The target is UPF0235 protein H0W35_04040 from an Actinomycetes bacterium.

Target sequence: MEGPSTRLRLRVSPGAPRSEIVGSHGEAWKVRVAAAPESGKANRAVADLLAATFEIPRARITIVNGKTSRDKTVVVEGLTSEVAGERLSVPAGAR

Starting nanobody, numbered sequentially along the chain: EVQLLESGGGLVQPGGSLRLSCAASGRTSSILSMGWFRQAPGKGREFVATIFWRSGTTYYGDSVKGRFTISRDNSKNTAYLQMNSLRAEDTAVYYCAAELLKLTPNEVQPEPIYWGQGTQVTVSS

Co-folded model of the target and the binder:
């Protein structure tokens, strides 16, 4: 693996009107996705949301734990933890 | 863990200016960003402005772009919001917010946002 990678813990709520990062849930990032609760559709929606948020290809995003759980661990390739943190923290009203 | 002390609000005529201040104390070395949200009566909380502490990058809500300027003084751990060309619709309680993160070389975790007490800004003739 070349370049930086960053781990994120997510708490995912499917079935939302739109996909968005909404804040924190304990030590995890709370995420809503506009996808049915089926794990494959929710996982795709999570990856799409993060790719858009980080402005990177979806292929750089891997769910490494929790594929059938609301509590997911994701690895993002090509971003330092500091840069990922800033991107996750941009207020919704500023996008 | 972080305390925010706000000042600078008050009553001003339309077209006037105010400067808000937000001084952080406590574990200030972990601050990622500081900024303001506002809440008018009967409305939800609206994003106003934020400044990322290390980079100096700023973001503004659409309703305030070109009129408000956020800045920081890192030596005083203080953010400032210069509000110019004030309008009646800017009347609100303004809340300073600080976001901290837990960073390691390969992981990032959120922390809850820290909020100030709120400062009333009233724009009225």
């Amino acid at each position: 693996m070349e370049g930086p990678s960053t781990r994120l813990r997510l708490r995912v709520s499917p079935g939302a009107p739109r996909s968005e990062i909404v804040g924190s849930h304990g030590e995890a990032w709370k995420v809503r996705v506009a996808a049915a609760p089926e794990s494959g559709k929710a996982n795709r929606a999570v990856a799409d949301l993060l790719a858009a948020t980080f402005e990177i290809p979806r292929a750089r995003i891997t769910i490494v734990n929790g594929k059938t759980s609301r509590d997911k661990t994701v690895v993002v390739e090509g971003l330092t933890s500091e840069v990922a943190g800033e991107r996750l923290s941009v207020p919704a009203g500023a996008r | 863990e972080v305390q925010l002390l706000e000042s600078g609000g008050g009553l001003v005529q339309p077209g006037g200016s105010l400067r808000l201040s937000c001084a952080a104390s406590g574990r200030t070395s972990s601050i990622l960003s500081m900024g303001w949200f506002r809440q008018a009566p009967g409305k939800g909380r609206e994003f106003v402005a934020t400044i990322f502490w290390r980079s100096g990058t700023t973001y503004y809500g659409d309703s305030v772009k070109g009129r408000f300027t956020i800045s920081r003084d890192n030596s005083k751990n203080t953010a400032y919001l210069q509000m110019n060309s004030l309008r009646a619709e800017d009347t609100a309680v303004y809340y300073c917010a600080a976001e901290l993160l837990k960073l390691t070389p390969n992981e990032v975790q959120p922390e809850p946002i820290y909020w100030g007490q709120g400062t009333q800004v009233t724009v009225s003739s």

Nothing here was measured: every structure and every effect on binding is a computed prediction.

## Mutant 1: L32→F

L32, in the binder's CDR1, rests against E86 on a target helix. L32→F is predicted to be beneficial for binding, and the change is kept.

F32 still touches E86 and also reaches the target's G85. Glycine leaves an open patch on a helix, which a broad ring probably covers better than leucine does. Elsewhere, binder E107 gains a salt bridge to target R7, while some contacts with the target's P91, G93 and A94 drop away.

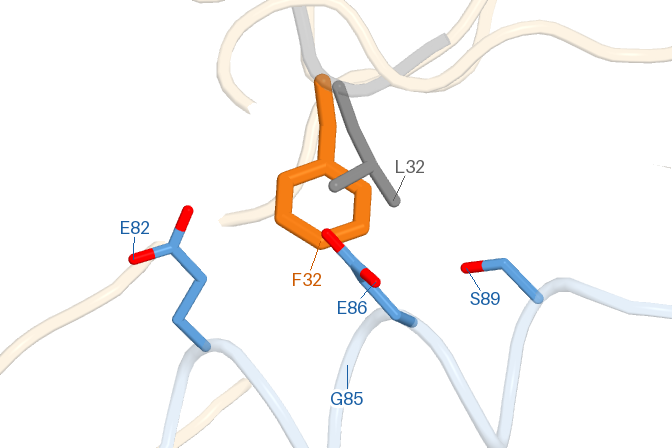
L32→F beside target E82, G85, E86 and S89, with the old side chain in gray, the new one in orange and target residues in blue. Each close-up shows one of several predicted models, with close polar atoms joined by dashes; the discussion ignores those that don't recur across predictions.

## Mutant 2: P110→Q

P110 in CDR3 nestles against the target's S24, E27, A28 and W29. The P110→Q variant loses predicted affinity relative to the best design so far.

Q110 keeps S24 and W29 and forms a backbone hydrogen bond with E27, which binder Q109 now contacts too. However, binder V108 loses its backbone hydrogen bond to target W29 and its contact with G85. Proline restricts the backbone, so it may be what holds this stretch of the loop in position.

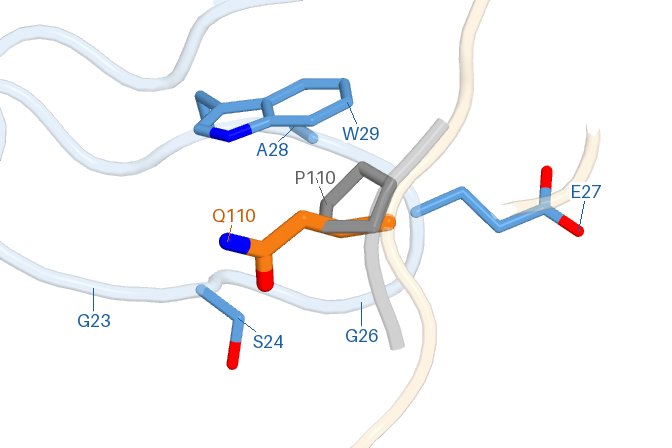
P110→Q among target S24, E27, A28 and W29.

## Mutant 3: P110→M

P110→M replaces the same proline, in its seat against target S24 and E27 through W29. As a result, much of the predicted affinity is lost.

M110 touches the target's G23, S24, A28 and W29, and its backbone bonds to E27. Binder V108 again loses its hold on G85 and its hydrogen bond to W29. A hydrophobic side chain alone does not seem to replace proline's compact, rigid ring.

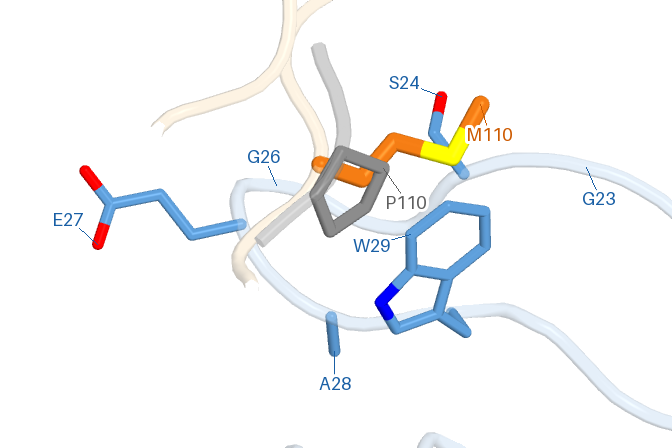
P110→M among target G23, S24, E27, A28 and W29.

## Mutant 4: T57→R

Next is T57→R, at a CDR2 position with no lasting contact with the target. The predicted outcome for binding is an improvement, and R57 is carried forward.

The arginine forms a salt bridge with target E86. Its length and positive charge probably let it reach an acidic group that threonine cannot, and no existing contact is given up.

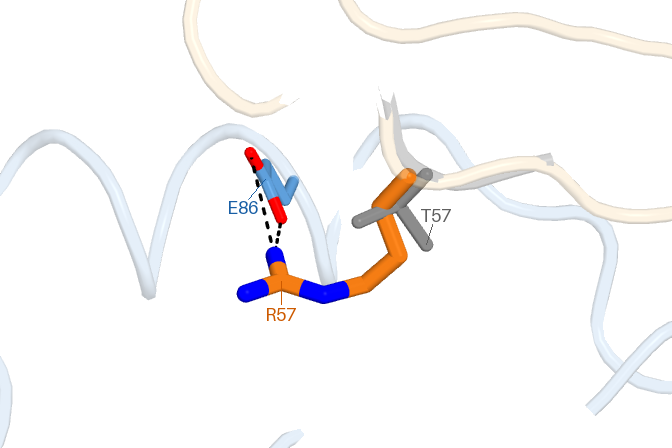
T57→R near target E86.

## Mutant 5: Y59→L

Y59 in CDR2 lies against the target's V90. With Y59→L, binding is expected to decrease sharply relative to the best design so far.

The variant cannot be placed on the target with any confidence, so there are no new contacts to interpret. Leucine may be too short to stand in for the ring at V90, but that is a guess.

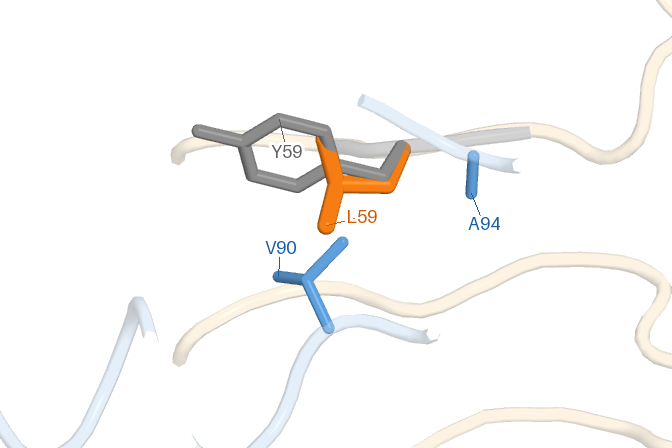
Y59→L near target V90 and A94, with the variant laid onto the earlier design's pose.

## Mutant 6: W53→L/I113→P

Neither W53 in CDR2 nor I113 in CDR3 touches the target consistently. W53→L/I113→P likely favors complex formation in the prediction, and both changes are kept.

The new residues make no stable target contact either. Binder F32 now reaches target E82, which binder L103 leaves, and binder V108 settles against target W29. The effect looks indirect, perhaps through proline stiffening CDR3, but the credit cannot be divided between the two changes.

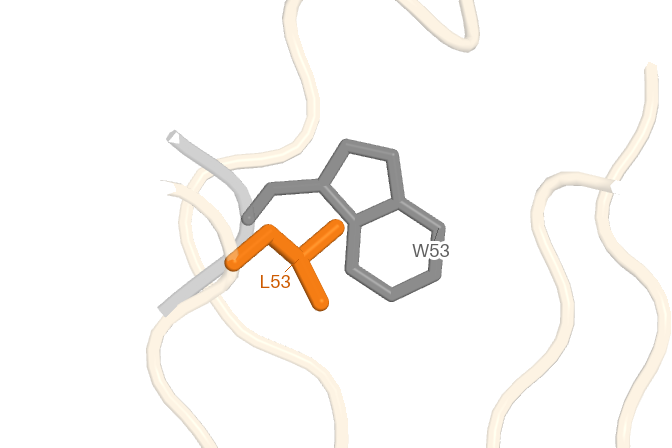
W53→L, with no target residue close enough to be drawn.

## Mutant 7: P110→N

P110→N puts a small polar residue where proline meets the target's S24, E27, A28 and W29. It is predicted to be detrimental to binding.

N110 touches W29 and bonds to the E27 backbone, but binder V108 loses the same interactions with W29 and G85 as before. Since a short side chain causes this too, loss of proline's geometry is a likelier explanation than bulk alone.

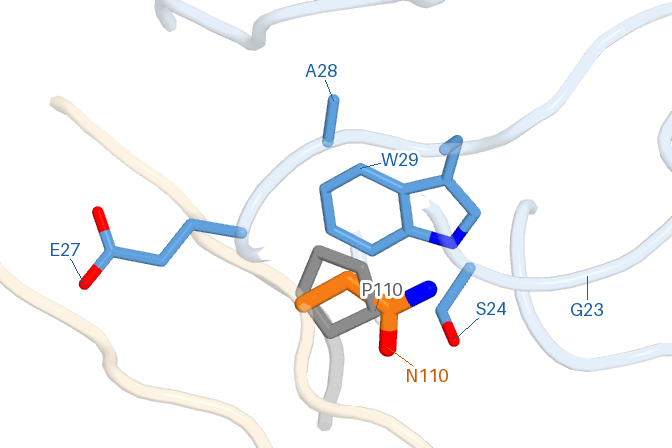
P110→N among target S24, E27, A28 and W29.

## Mutant 8: N106→D/P110→L

In CDR3, N106 pairs backbone to backbone with R7 on a target strand, while P110 sits against target S24 and E27 through W29. The N106→D/P110→L variant loses a great deal of predicted affinity.

D106 preserves the backbone bond. L110 touches only S24 and W29, and binder V108 no longer presses against W29. The other proline substitutions make L110 the natural suspect, although D106 is not tested alone and may contribute.

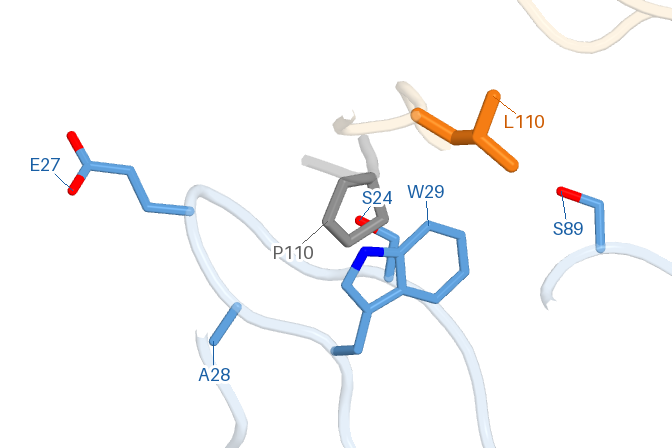
P110→L among target S24, E27, A28 and W29.

## Mutant 9: P112→E

P112 in CDR3 only grazes the target's S24. As a result of P112→E, predicted affinity toward the target is lost.

E112 gains a hydrogen bond to S24, but binder V108 loses its close contact with target W29. This proline may matter mainly for loop shape, and an exposed hydrogen bond, which competes with water, would be poor compensation.

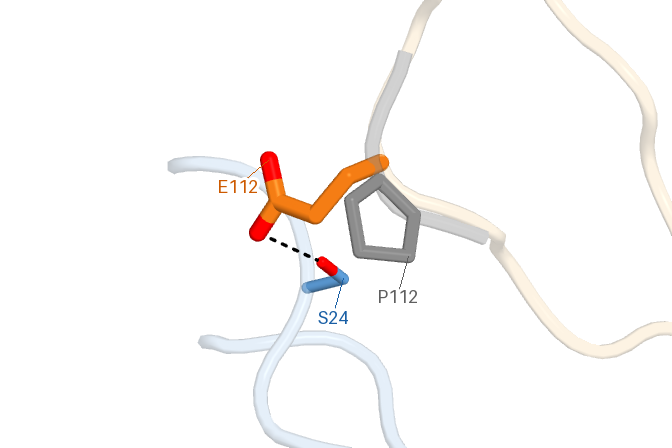
P112→E next to target S24.

## Mutant 10: F32→L/F52→W

F32 covers the target's E82, G85 and E86, and F52 in CDR2 covers E86, S89 and V90. The changes are F32→L/F52→W, and the predicted outcome is a steep decline in binding.

The binder shifts on the target, with L32 now against W29 and W52 against I21 and V22. Binder F47 leaves P91 and A94, and binder R54 loses its salt bridge to E82. Binder R57 pairs with target E20 but sits near the like charge of R18. The first mutant already suggests that leucine is the weaker choice at 32, and tryptophan may be too large for the original site, though its share is not isolated.

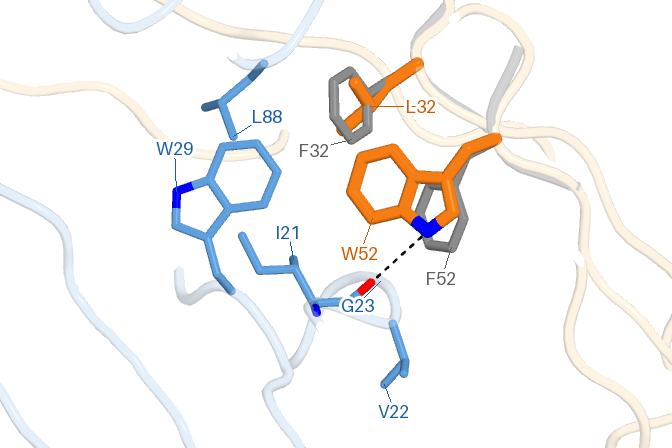
F52→W and F32→L near target I21, V22, G23, W29 and L88, with the old binder laid onto the new pose.

## Mutant 11: L101→D

L101 in CDR3 tucks against the target's W29 and G85. With L101→D, binding is expected to fall far below that of the best design so far.

D101 makes no persistent contact. Binder V108 leaves W29 and picks up target T6 and L8, and binder F32 loses E82. This patch appears to need a nonpolar partner: aspartate is shorter than leucine and costly to strip of water.

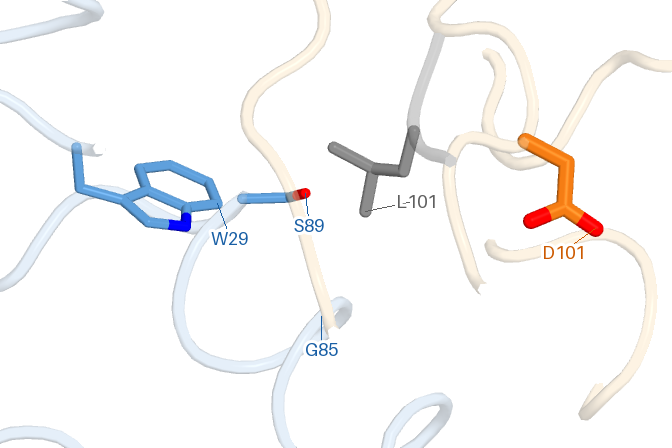
L101→D near target W29, G85 and S89.

## Mutant 12: E111→N

E111 in CDR3 just brushes the target's S24. E111→N likely leaves the modelled complex formation about unaffected, and it is not carried forward.

N111 is just as peripheral, and the only other difference is that binder L103 regains target E82. The charge at 111 seems to contribute little.

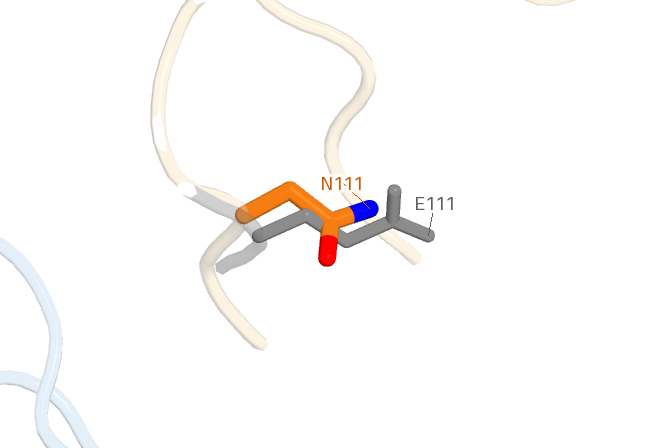
E111→N, with no target residue close enough to be drawn.

## Mutant 13: T50→S

T50 in CDR2 makes only glancing contact with the target's P91. Applied to this binder, T50→S is predicted to be detrimental to binding.

S50 touches P91 just as lightly, so the contacts do not explain the result. Threonine's methyl group might support neighboring binder side chains.

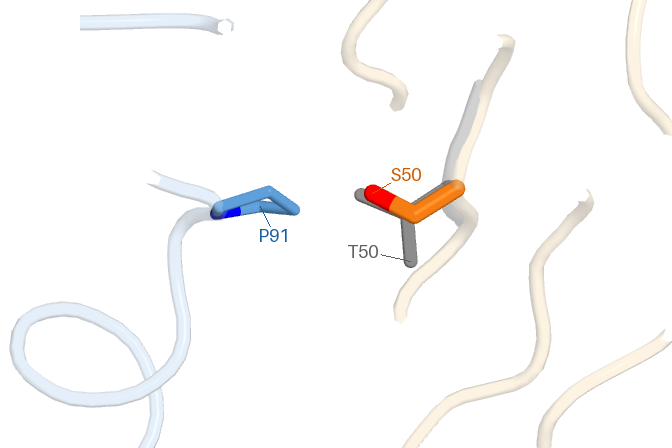
T50→S next to target P91.

## Mutant 14: F32→D/T104→V

F32 lies over the target's E82, G85 and E86, and T104 in CDR3 makes a backbone hydrogen bond with target S81. The F32→D/T104→V variant suffers a large loss of predicted affinity.

D32 has no steady partner, and V104 only skims S81. Hydrogen bonds from binder S55 to target E86 and from binder E99 to target S89 also disappear. Aspartate gives up the ring and is probably repelled by the nearby glutamates, but the lost bond at 104 may matter as well.

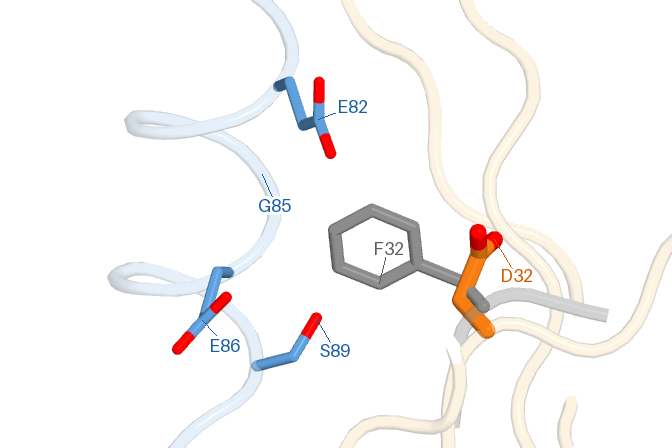
F32→D beside target E82, G85, E86 and S89.

## Mutant 15: F52→Y

F52 rests on the target's E86, S89 and V90. As a result of F52→Y, which adds only a hydroxyl group, predicted affinity drops steeply.

Y52 keeps E86 and S89 and hydrogen bonds to the backbone of S89 and V90, but it no longer has the nonpolar contact with V90. The site may be too snug for anything larger than phenylalanine, which would also fit the tryptophan variant.

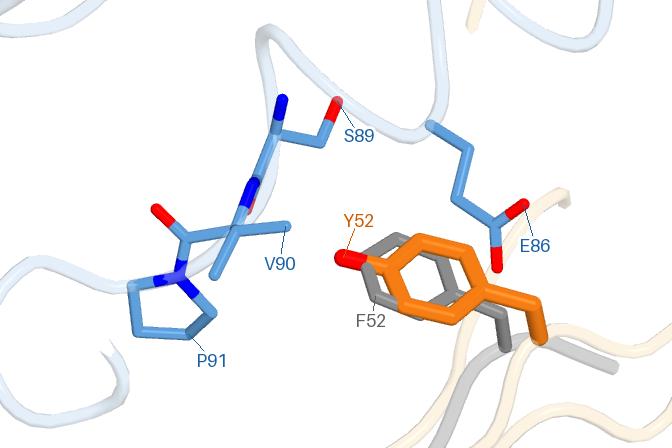
F52→Y among target E86, S89, V90 and P91.

## Mutant 16: P112→N

The change is P112→N, at the proline that lightly touches target S24. The predicted outcome for binding is a decline.

Like glutamate, N112 hydrogen bonds to S24 while binder V108 loses its close contact with target W29. A neutral and a charged residue behave alike, which points to the missing proline as the likely cause.

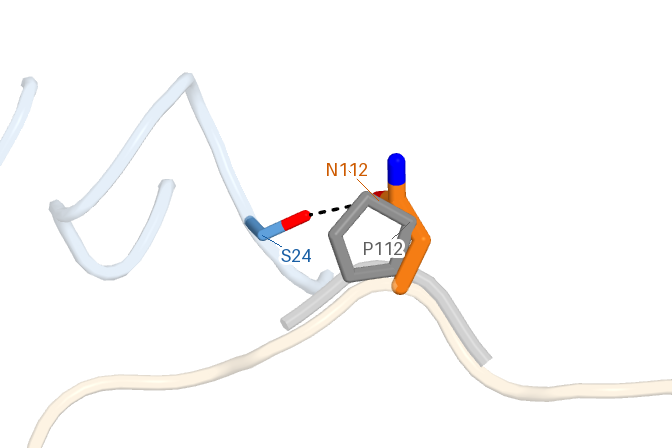
P112→N next to target S24.

## What the predictions favor

The best design overall is mutant 6, which carries L32→F/W53→L/T57→R/I113→P. It is predicted to bind far better than the starting nanobody, with a confidently modelled interface.

Final sequence: EVQLLESGGGLVQPGGSLRLSCAASGRTSSIFSMGWFRQAPGKGREFVATIFLRSGRTYYGDSVKGRFTISRDNSKNTAYLQMNSLRAEDTAVYYCAAELLKLTPNEVQPEPPYWGQGTQVTVSS

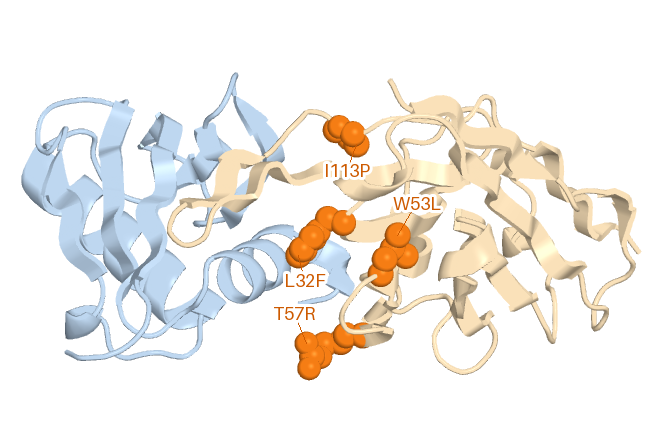
The whole final complex, with the target in pale blue, the binder in pale orange and the side chains that differ from the start as orange spheres.

Along the target's S81 to V90 stretch, the predictions favor close nonpolar packing supported by complementary charges. That means binder phenylalanines at 32 and 52, tyrosine at 59 against V90, and leucine at 101 against W29 and G85. The target's E82 and E86 are met by the binder's R54 and R57. Binder F47 covers P91 and A94, while S55, E99 and T104 supply hydrogen bonds.

CDR3 carries the rest. The backbones of N106 and V108 pair with target R7, E107 forms a salt bridge with R9, and V108 and P110 lie against W29. The predictions favor keeping the prolines at 110 and 112 and threonine at 50, while 111 tolerates asparagine.

They disfavor acidic residues on the nonpolar patch around target G85, larger rings at binder position 52, and leucine at 59. New hydrogen bonds to the target's S24, E27 or the S89 and V90 backbone do not make up, in these predictions, for lost packing or a disturbed CDR3.